Student: The target is a carrier domain-containing protein from Chloroflexota: MDKQQIVDKVVQTVAEIQEASGRSAVGIGLSTRPVGGLEDFDSLNGVEATVMLSESLGVNIPEDCNPFISKDGKRALSVGEIADTISTYIGSEALVR

The starting nanobody, numbered sequentially along its chain, is: QVQLAESGGGLVQAGGSLRLSCAASGRTSILKAMGWFRQAPGKERDFVAGIFIKQGWRYYADSVKGRFTITRDNYKNTLYLQMDSLKPEDTAVYYCKGIENYLFGSPRGAVWGQGTLVTVSS

A model of the two together, with the target as the first chain:
Amino acid sequence: MDKQQIVDKVVQTVAEIQEASGRSAVGIGLSTRPVGGLEDFDSLNGVEATVMLSESLGVNIPEDCNPFISKDGKRALSVGEIADTISTYIGSEALVR
Amino acid sequence: QVQLAESGGGLVQAGGSLRLSCAASGRTSILKAMGWFRQAPGKERDFVAGIFIKQGWRYYADSVKGRFTITRDNYKNTLYLQMDSLKPEDTAVYYCKGIENYLFGSPRGAVWGQGTLVTVSS
Repeated sequence: MDKQQIVDKVVQTVAEIQEASGRSAVGIGLSTRPVGGLEDFDSLNGVEATVMLSESLGVNIPEDCNPFISKDGKRALSVGEIADTISTYIGSEALVR
Repeated sequence: QVQLAESGGGLVQAGGSLRLSCAASGRTSILKAMGWFRQAPGKERDFVAGIFIKQGWRYYADSVKGRFTITRDNYKNTLYLQMDSLKPEDTAVYYCKGIENYLFGSPRGAVWGQGTLVTVSS
């Protein structure tokens, strides 16, 4: 699975959350920072998206990892940065178990 | 629908402990996830901790890791936040949030409690 496929899954997942919540899903791309950048998308929605991505991609993202937020919690990550983070877990499926 | 009610806030000295509760009522079977947020005076509402009900996965903000523990009693539909080693910077109104499962044909909602005040004196 290449980075573009991961990017597409991130966009699809974030869009699904917005649509299911009655919110706009238009214009989500590589530079979008979903937490704080999309209508009412907060850190708990970031965790929700992470769970959905783990299931849809068949990867084990660590329970304490939220790839939507920087480790210190001060900066929201872009779709591109989220995809980069997720890419590290696809190559290391057993890393956190 | 779902209603959330927080309790357990109060005044505590630094280094002390408090346990917050968030009782969920109504159609609680539709809850997918629950979490705690906090808002200090003049600041934005910040994520504290979250739990996914079916999976049992728990997430924490770095600022509270090792000090706070989120748990849920599925039988009572009550979310807890055990707060240990409290610091003055933990002073805030703490809010419980629930995320509902998508219901076919209807937008799901996010649901919030009313908040409970925690004051940590130095």

Tutor: All the structures and outcomes we discuss are computed predictions, and none is an experimental measurement.

Student: Do G50K and Y59L together improve binding to the target?

Tutor: No, they make predicted binding far worse. In the binder's CDR2, G50 only grazes the target's L44, while Y59 rests against its V47, E63 and C65. The variant has no reliable pose. A long, charged lysine may not fit where glycine sat, but the blame can't be separated from the loss of the tyrosine. The starting design remains our template, the best design so far.

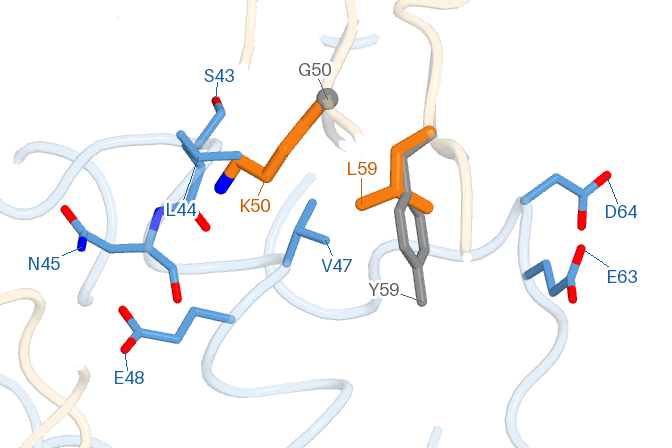
G50K and Y59L laid onto the earlier pose near the target's L44, V47 and E63, with old side chains gray, new ones orange and target residues blue. Only one of the repeated predictions is pictured each time, with dashes for its possible hydrogen bonds; the text counts only contacts that most of the models share.

Student: Do F52Y and I99L weaken or strengthen the binder's grip?

Tutor: They strengthen it, by prediction. In CDR2, Y52 keeps the phenylalanine's contacts with the target's E48 and V51 but loses V47. In CDR3, L99 still meets the target's L44 and now reaches E48, perhaps because leucine branches farther from the backbone. The binder's A33 also settles against L44, and its W57 against the target's T50. This candidate can't apportion the credit, and both substitutions enter the template.

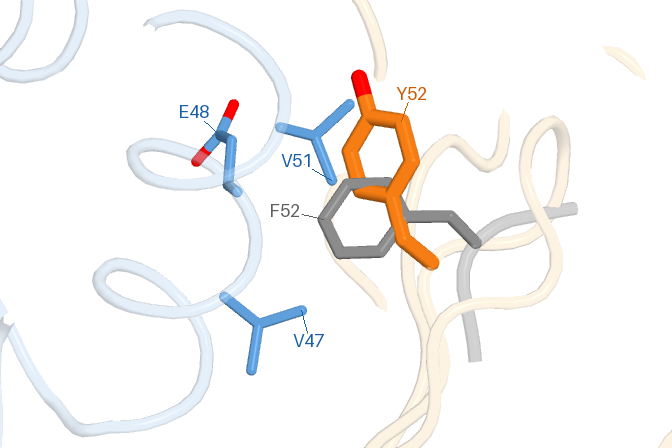
F52Y beside the target's V47, E48 and V51.

Student: Should W57Y be avoided?

Tutor: No, it gives a large boost to predicted binding. The CDR2 tryptophan lies against the target's T50, V51, I61 and E63. Tyrosine covers V47, T50 and V51 and hydrogen-bonds to the target's backbone at C65, while the binder's Y59 leaves V47. The likely advantage is a ring that fits the helix surface and also places a hydroxyl by the neighbouring loop. Y57 is carried forward.

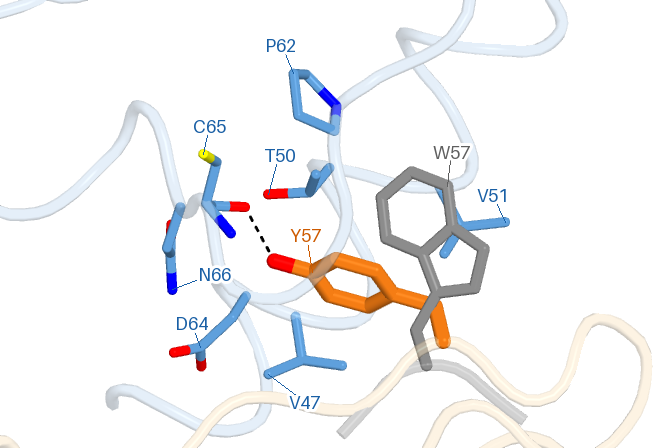
W57Y with the target's V47, T50, V51 and C65.

Student: Is Y52N with Y59S a favourable change?

Tutor: No, the prediction is unfavourable. The binder's N52 holds on to the target's V51 but loses E48. Its Y59 rests on the target's N66, whereas serine only brushes V47, D64 and N66. Replacing both rings with small polar groups probably leaves too little surface in contact, though either could be responsible. The template stays.

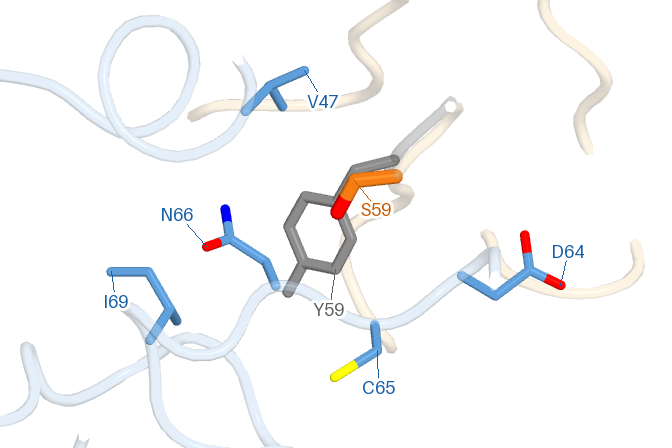
Y59S near the target's V47, D64 and N66.

Student: Should Q55N go into the affinity-maturation round?

Tutor: Yes, it is predicted to improve binding. The CDR2 glutamine touches the target's V51 and hydrogen-bonds to its E55. The shorter asparagine loses that bond and hardly reaches V51, so the contacts don't explain the gain. N55 joins the template.

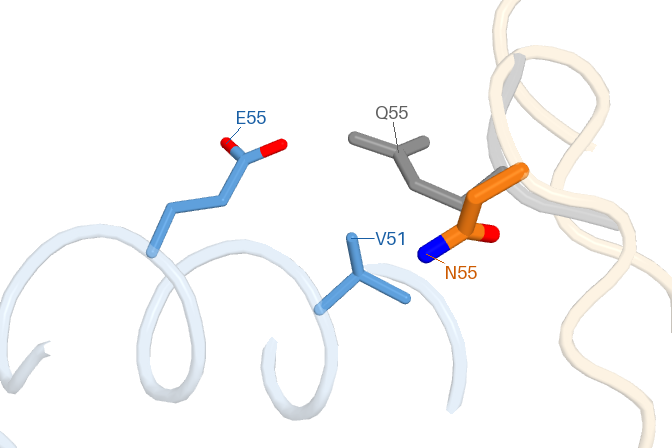
Q55N beside the target's V51 and E55.

Student: Do Y59S and R108T improve binding?

Tutor: No, predicted binding gets worse. Serine gives up the tyrosine's packing against the target's D64 and N66. In CDR3, R108 only skims the target's A20 and S21, and threonine is just as loose near S21 and R23. The binder's K32 also loses its packing on the target's E48, and its P107 leaves S21 and G22. The lost ring is a plausible cause, but it isn't isolated. We keep neither.

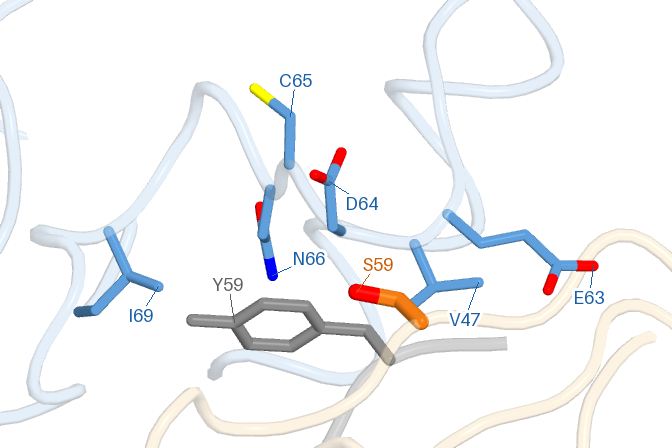
Y59S near the target's V47, D64 and N66.

Student: Does S106R weaken or strengthen the grip?

Tutor: Neither, the modelled grip is essentially unchanged. This CDR3 position has no lasting contact with the target as serine or arginine, so the added charge apparently finds no partner. Elsewhere the binder's Y59 gains the target's C65, and the binder's K65 meets the target's D64, without evident benefit. S106 stays.

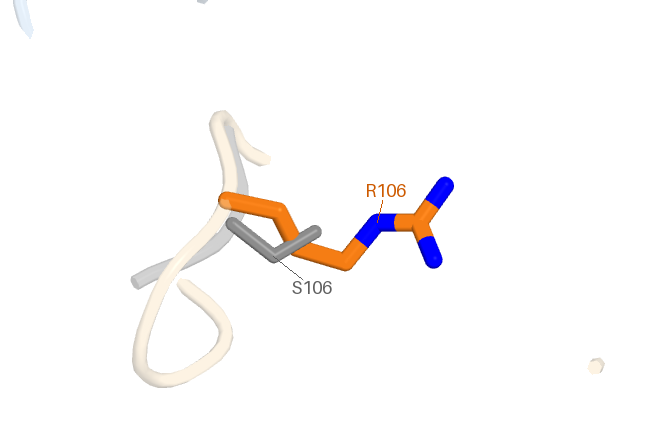
S106R, with no target residue close enough to be drawn.

Student: Should G50S with R108Q be avoided?

Tutor: Yes, predicted binding drops. The binder's S50 only grazes the target's L44 and V47, and Q108 gains a hydrogen bond involving the backbone with the target's R23. The binder's Y52 picks up V47, but its Y57 shifts off the target's V47, T50 and V51 toward P62 and E63. That displacement may outweigh the new bond, though I can't assign it to either substitution. The template is unchanged.

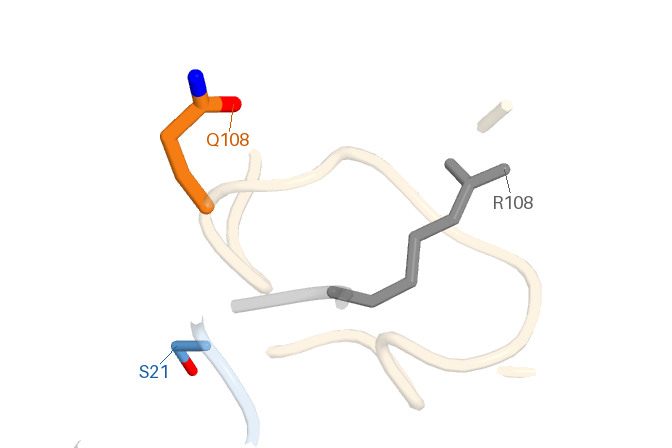
R108Q near the target's S21, with the old binder laid onto the new pose.

Student: Is G109I a favourable change?

Tutor: It is predicted to be neutral. Neither glycine nor isoleucine at this CDR3 position engages the target steadily, so the hydrophobic bulk seems to have nothing to cover. The binder's K32 trades packing on the target's E48 for M52, and its Y59 gains C65. We retain glycine.

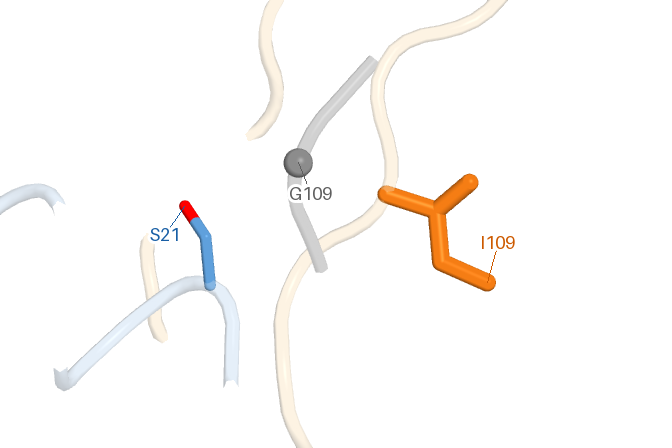
G109I near the target's S21.

Student: Should Y52F go into the affinity-maturation round?

Tutor: It's optional, as predicted binding seems unaffected. Both rings lie against the target's E48 and V51, and the binder's Y59 adds a contact with C65. The hydroxyl at 52 looks dispensable. That hints that I99L supplied the earlier joint gain, although the template has changed since then. Y52 stays.

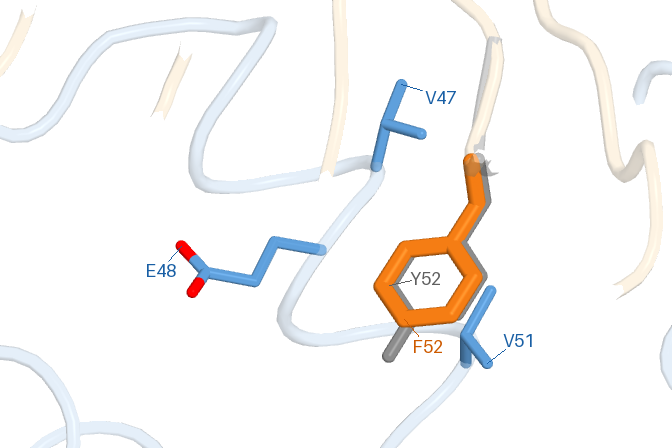
Y52F beside the target's V47, E48 and V51.

Student: Does P107L improve binding?

Tutor: No, it's roughly neutral in the prediction. The CDR3 proline sits against the target's S21 and G22, at a helix end, and leucine keeps only G22. This edge of the interface appears to tolerate a larger, more flexible side chain without rewarding it. We keep proline.

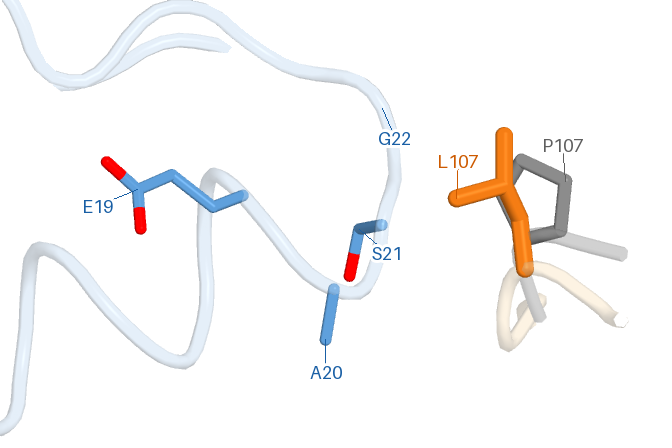
P107L next to the target's S21 and G22.

Student: Does Y57N weaken or strengthen the grip?

Tutor: It weakens the predicted grip. Asparagine touches only the target's E63, giving up V47, T50, V51 and the bond to the C65 backbone. The binder's Y59 moves from N66 to V47 and C65, which doesn't compensate. A short amide probably can't both cover the helix and reach the loop. Y57 remains.

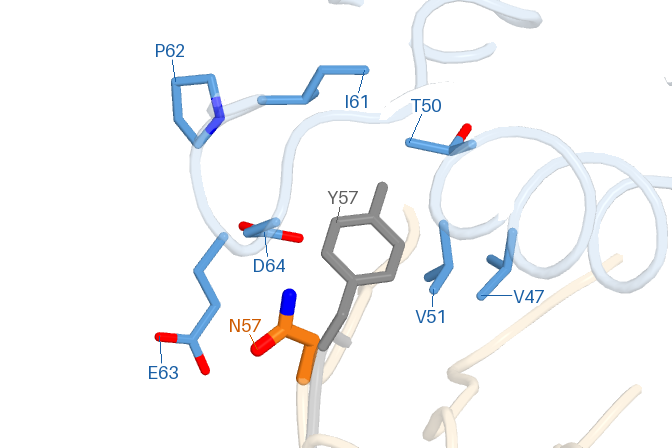
Y57N among the target's V47, T50, V51 and E63.

Student: Should Y59K be avoided?

Tutor: Yes, binding is predicted to fall. The binder's tyrosine lies against the target's D64 and N66, while lysine retains only N66. A positive charge might seem to suit this acidic loop, yet no salt bridge appears. With position 59 changed alone, we have better grounds to infer that the broad ring matters, which also fits the candidates carrying serine or leucine there. We keep Y59.

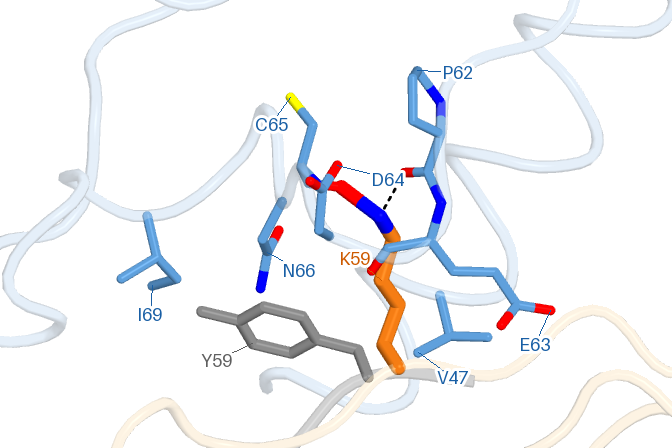
Y59K by the target's E63, D64 and N66.

Student: Is G35A a favourable change?

Tutor: It is neither favourable nor harmful in the prediction. The glycine, assigned to CDR1, scarcely reaches the target's L44, and alanine's methyl group makes proper contact with it. The binder's Y59 also gains C65. There seems to be room for a methyl, but an added contact need not bring a gain. G35 stays.

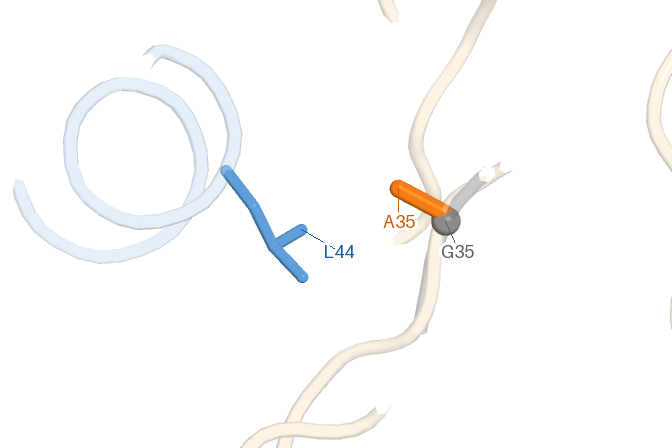
G35A beside the target's L44.

Student: Should Y57E go into the affinity-maturation round?

Tutor: No, it is expected to undermine binding. Like asparagine, glutamate meets only the target's E63 and loses the helix contacts and the C65 backbone bond. The binder's Y59 swaps N66 for V47. A negative charge beside E63 may be unwelcome, but uncharged asparagine also does worse, so losing the tyrosine is the simpler explanation. The template stands.

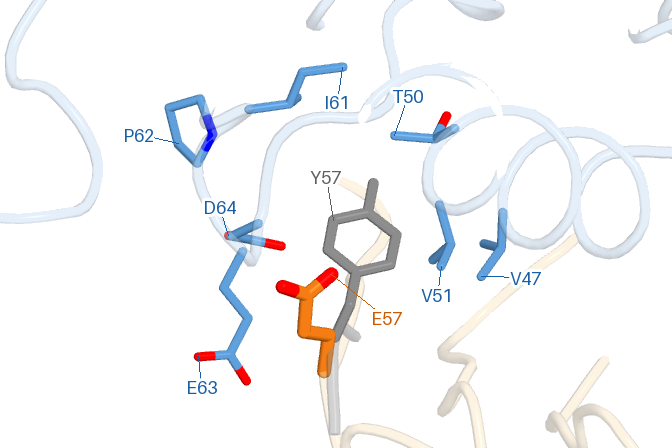
Y57E among the target's V47, T50, V51 and E63.

Student: Does G35S improve binding?

Tutor: No, predicted binding is far worse. The binder's glycine lies just within reach of the target's L44, and with serine no dependable pose emerges, so there are no new contacts to inspect. Since alanine is tolerated, I infer that the hydroxyl is the trouble, either too bulky or too polar for a spot against leucine. We keep G35.

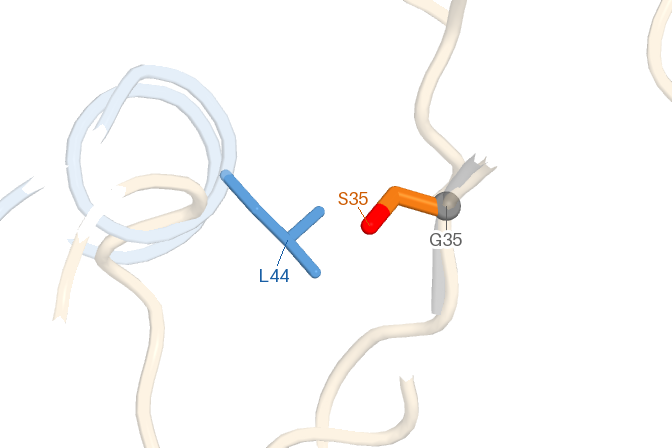
G35S laid onto the earlier design's pose beside the target's L44.

Student: Does Y52H weaken or strengthen the grip?

Tutor: Neither, the predicted grip is about the same. Histidine keeps the target's V51 but loses E48, while the binder's N55 now rests against V51. Position 52 seems to accept several aromatic rings. Asparagine loses the same E48 contact, so the earlier drop with Y52N may owe more to the accompanying Y59S. Y52 stays.

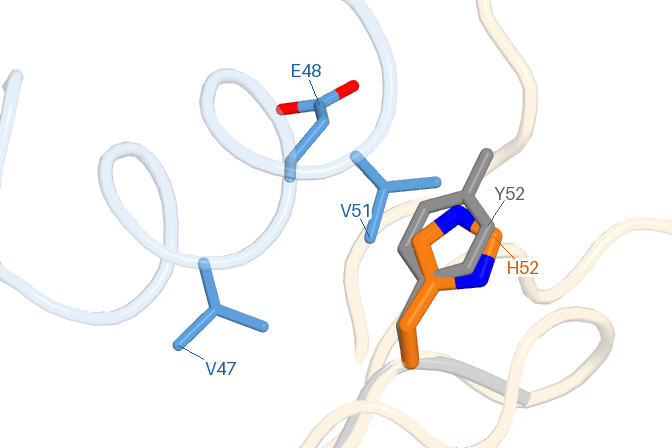
Y52H beside the target's V47, E48 and V51.

Student: Which design is best overall?

Tutor: The template carrying F52Y, Q55N, W57Y and I99L. It is predicted to bind far better than the starting design, with a confidently modelled interface. Its sequence is: QVQLAESGGGLVQAGGSLRLSCAASGRTSILKAMGWFRQAPGKERDFVAGIYIKNGYRYYADSVKGRFTITRDNYKNTLYLQMDSLKPEDTAVYYCKGLENYLFGSPRGAVWGQGTLVTVSS

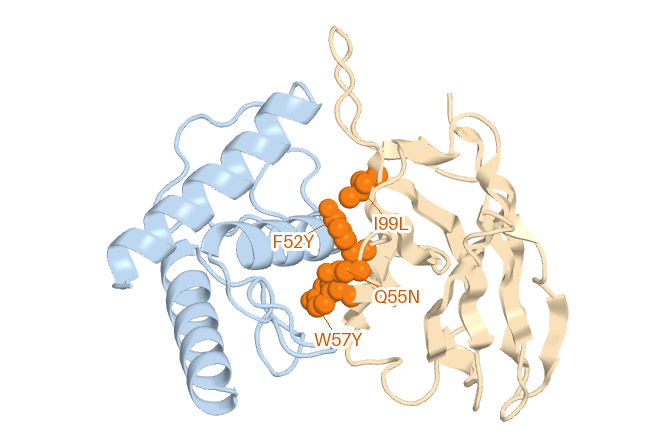
The whole final complex, with the target pale blue, the binder pale orange and the side chains that differ from the start as orange spheres.

Student: What does this target want from a binder?

Tutor: The predictions favour nonpolar cover for the target's helical stretch around L44, V47, T50 and V51. The binder surrounds L44 with A33, F37, L99 and the side chain of K97. Nearby, position 35 does best as glycine or alanine, and glycine is the safest choice at 50, although its replacements appear only in pairs.

The clearest preference is tyrosine at binder position 57, covering the helix and bonding to the target's C65 backbone. Y59 supplies a ring against the target's D64 and N66, and position 52 accepts tyrosine, phenylalanine or histidine against V51. Asparagine is preferred to glutamine at 55, for reasons the contacts leave open.

Around this core, the binder's K32, K54, K65 and K97 form modelled salt bridges with the target's E48, E55, D64 and D42 respectively, though no candidate tests them directly. The substitutions at binder positions 106, 107 and 109 offer no predicted gain. The predictions argue against serine at 35, against asparagine or glutamate at 57, and against giving up the ring at 59, even for a charge that looks complementary.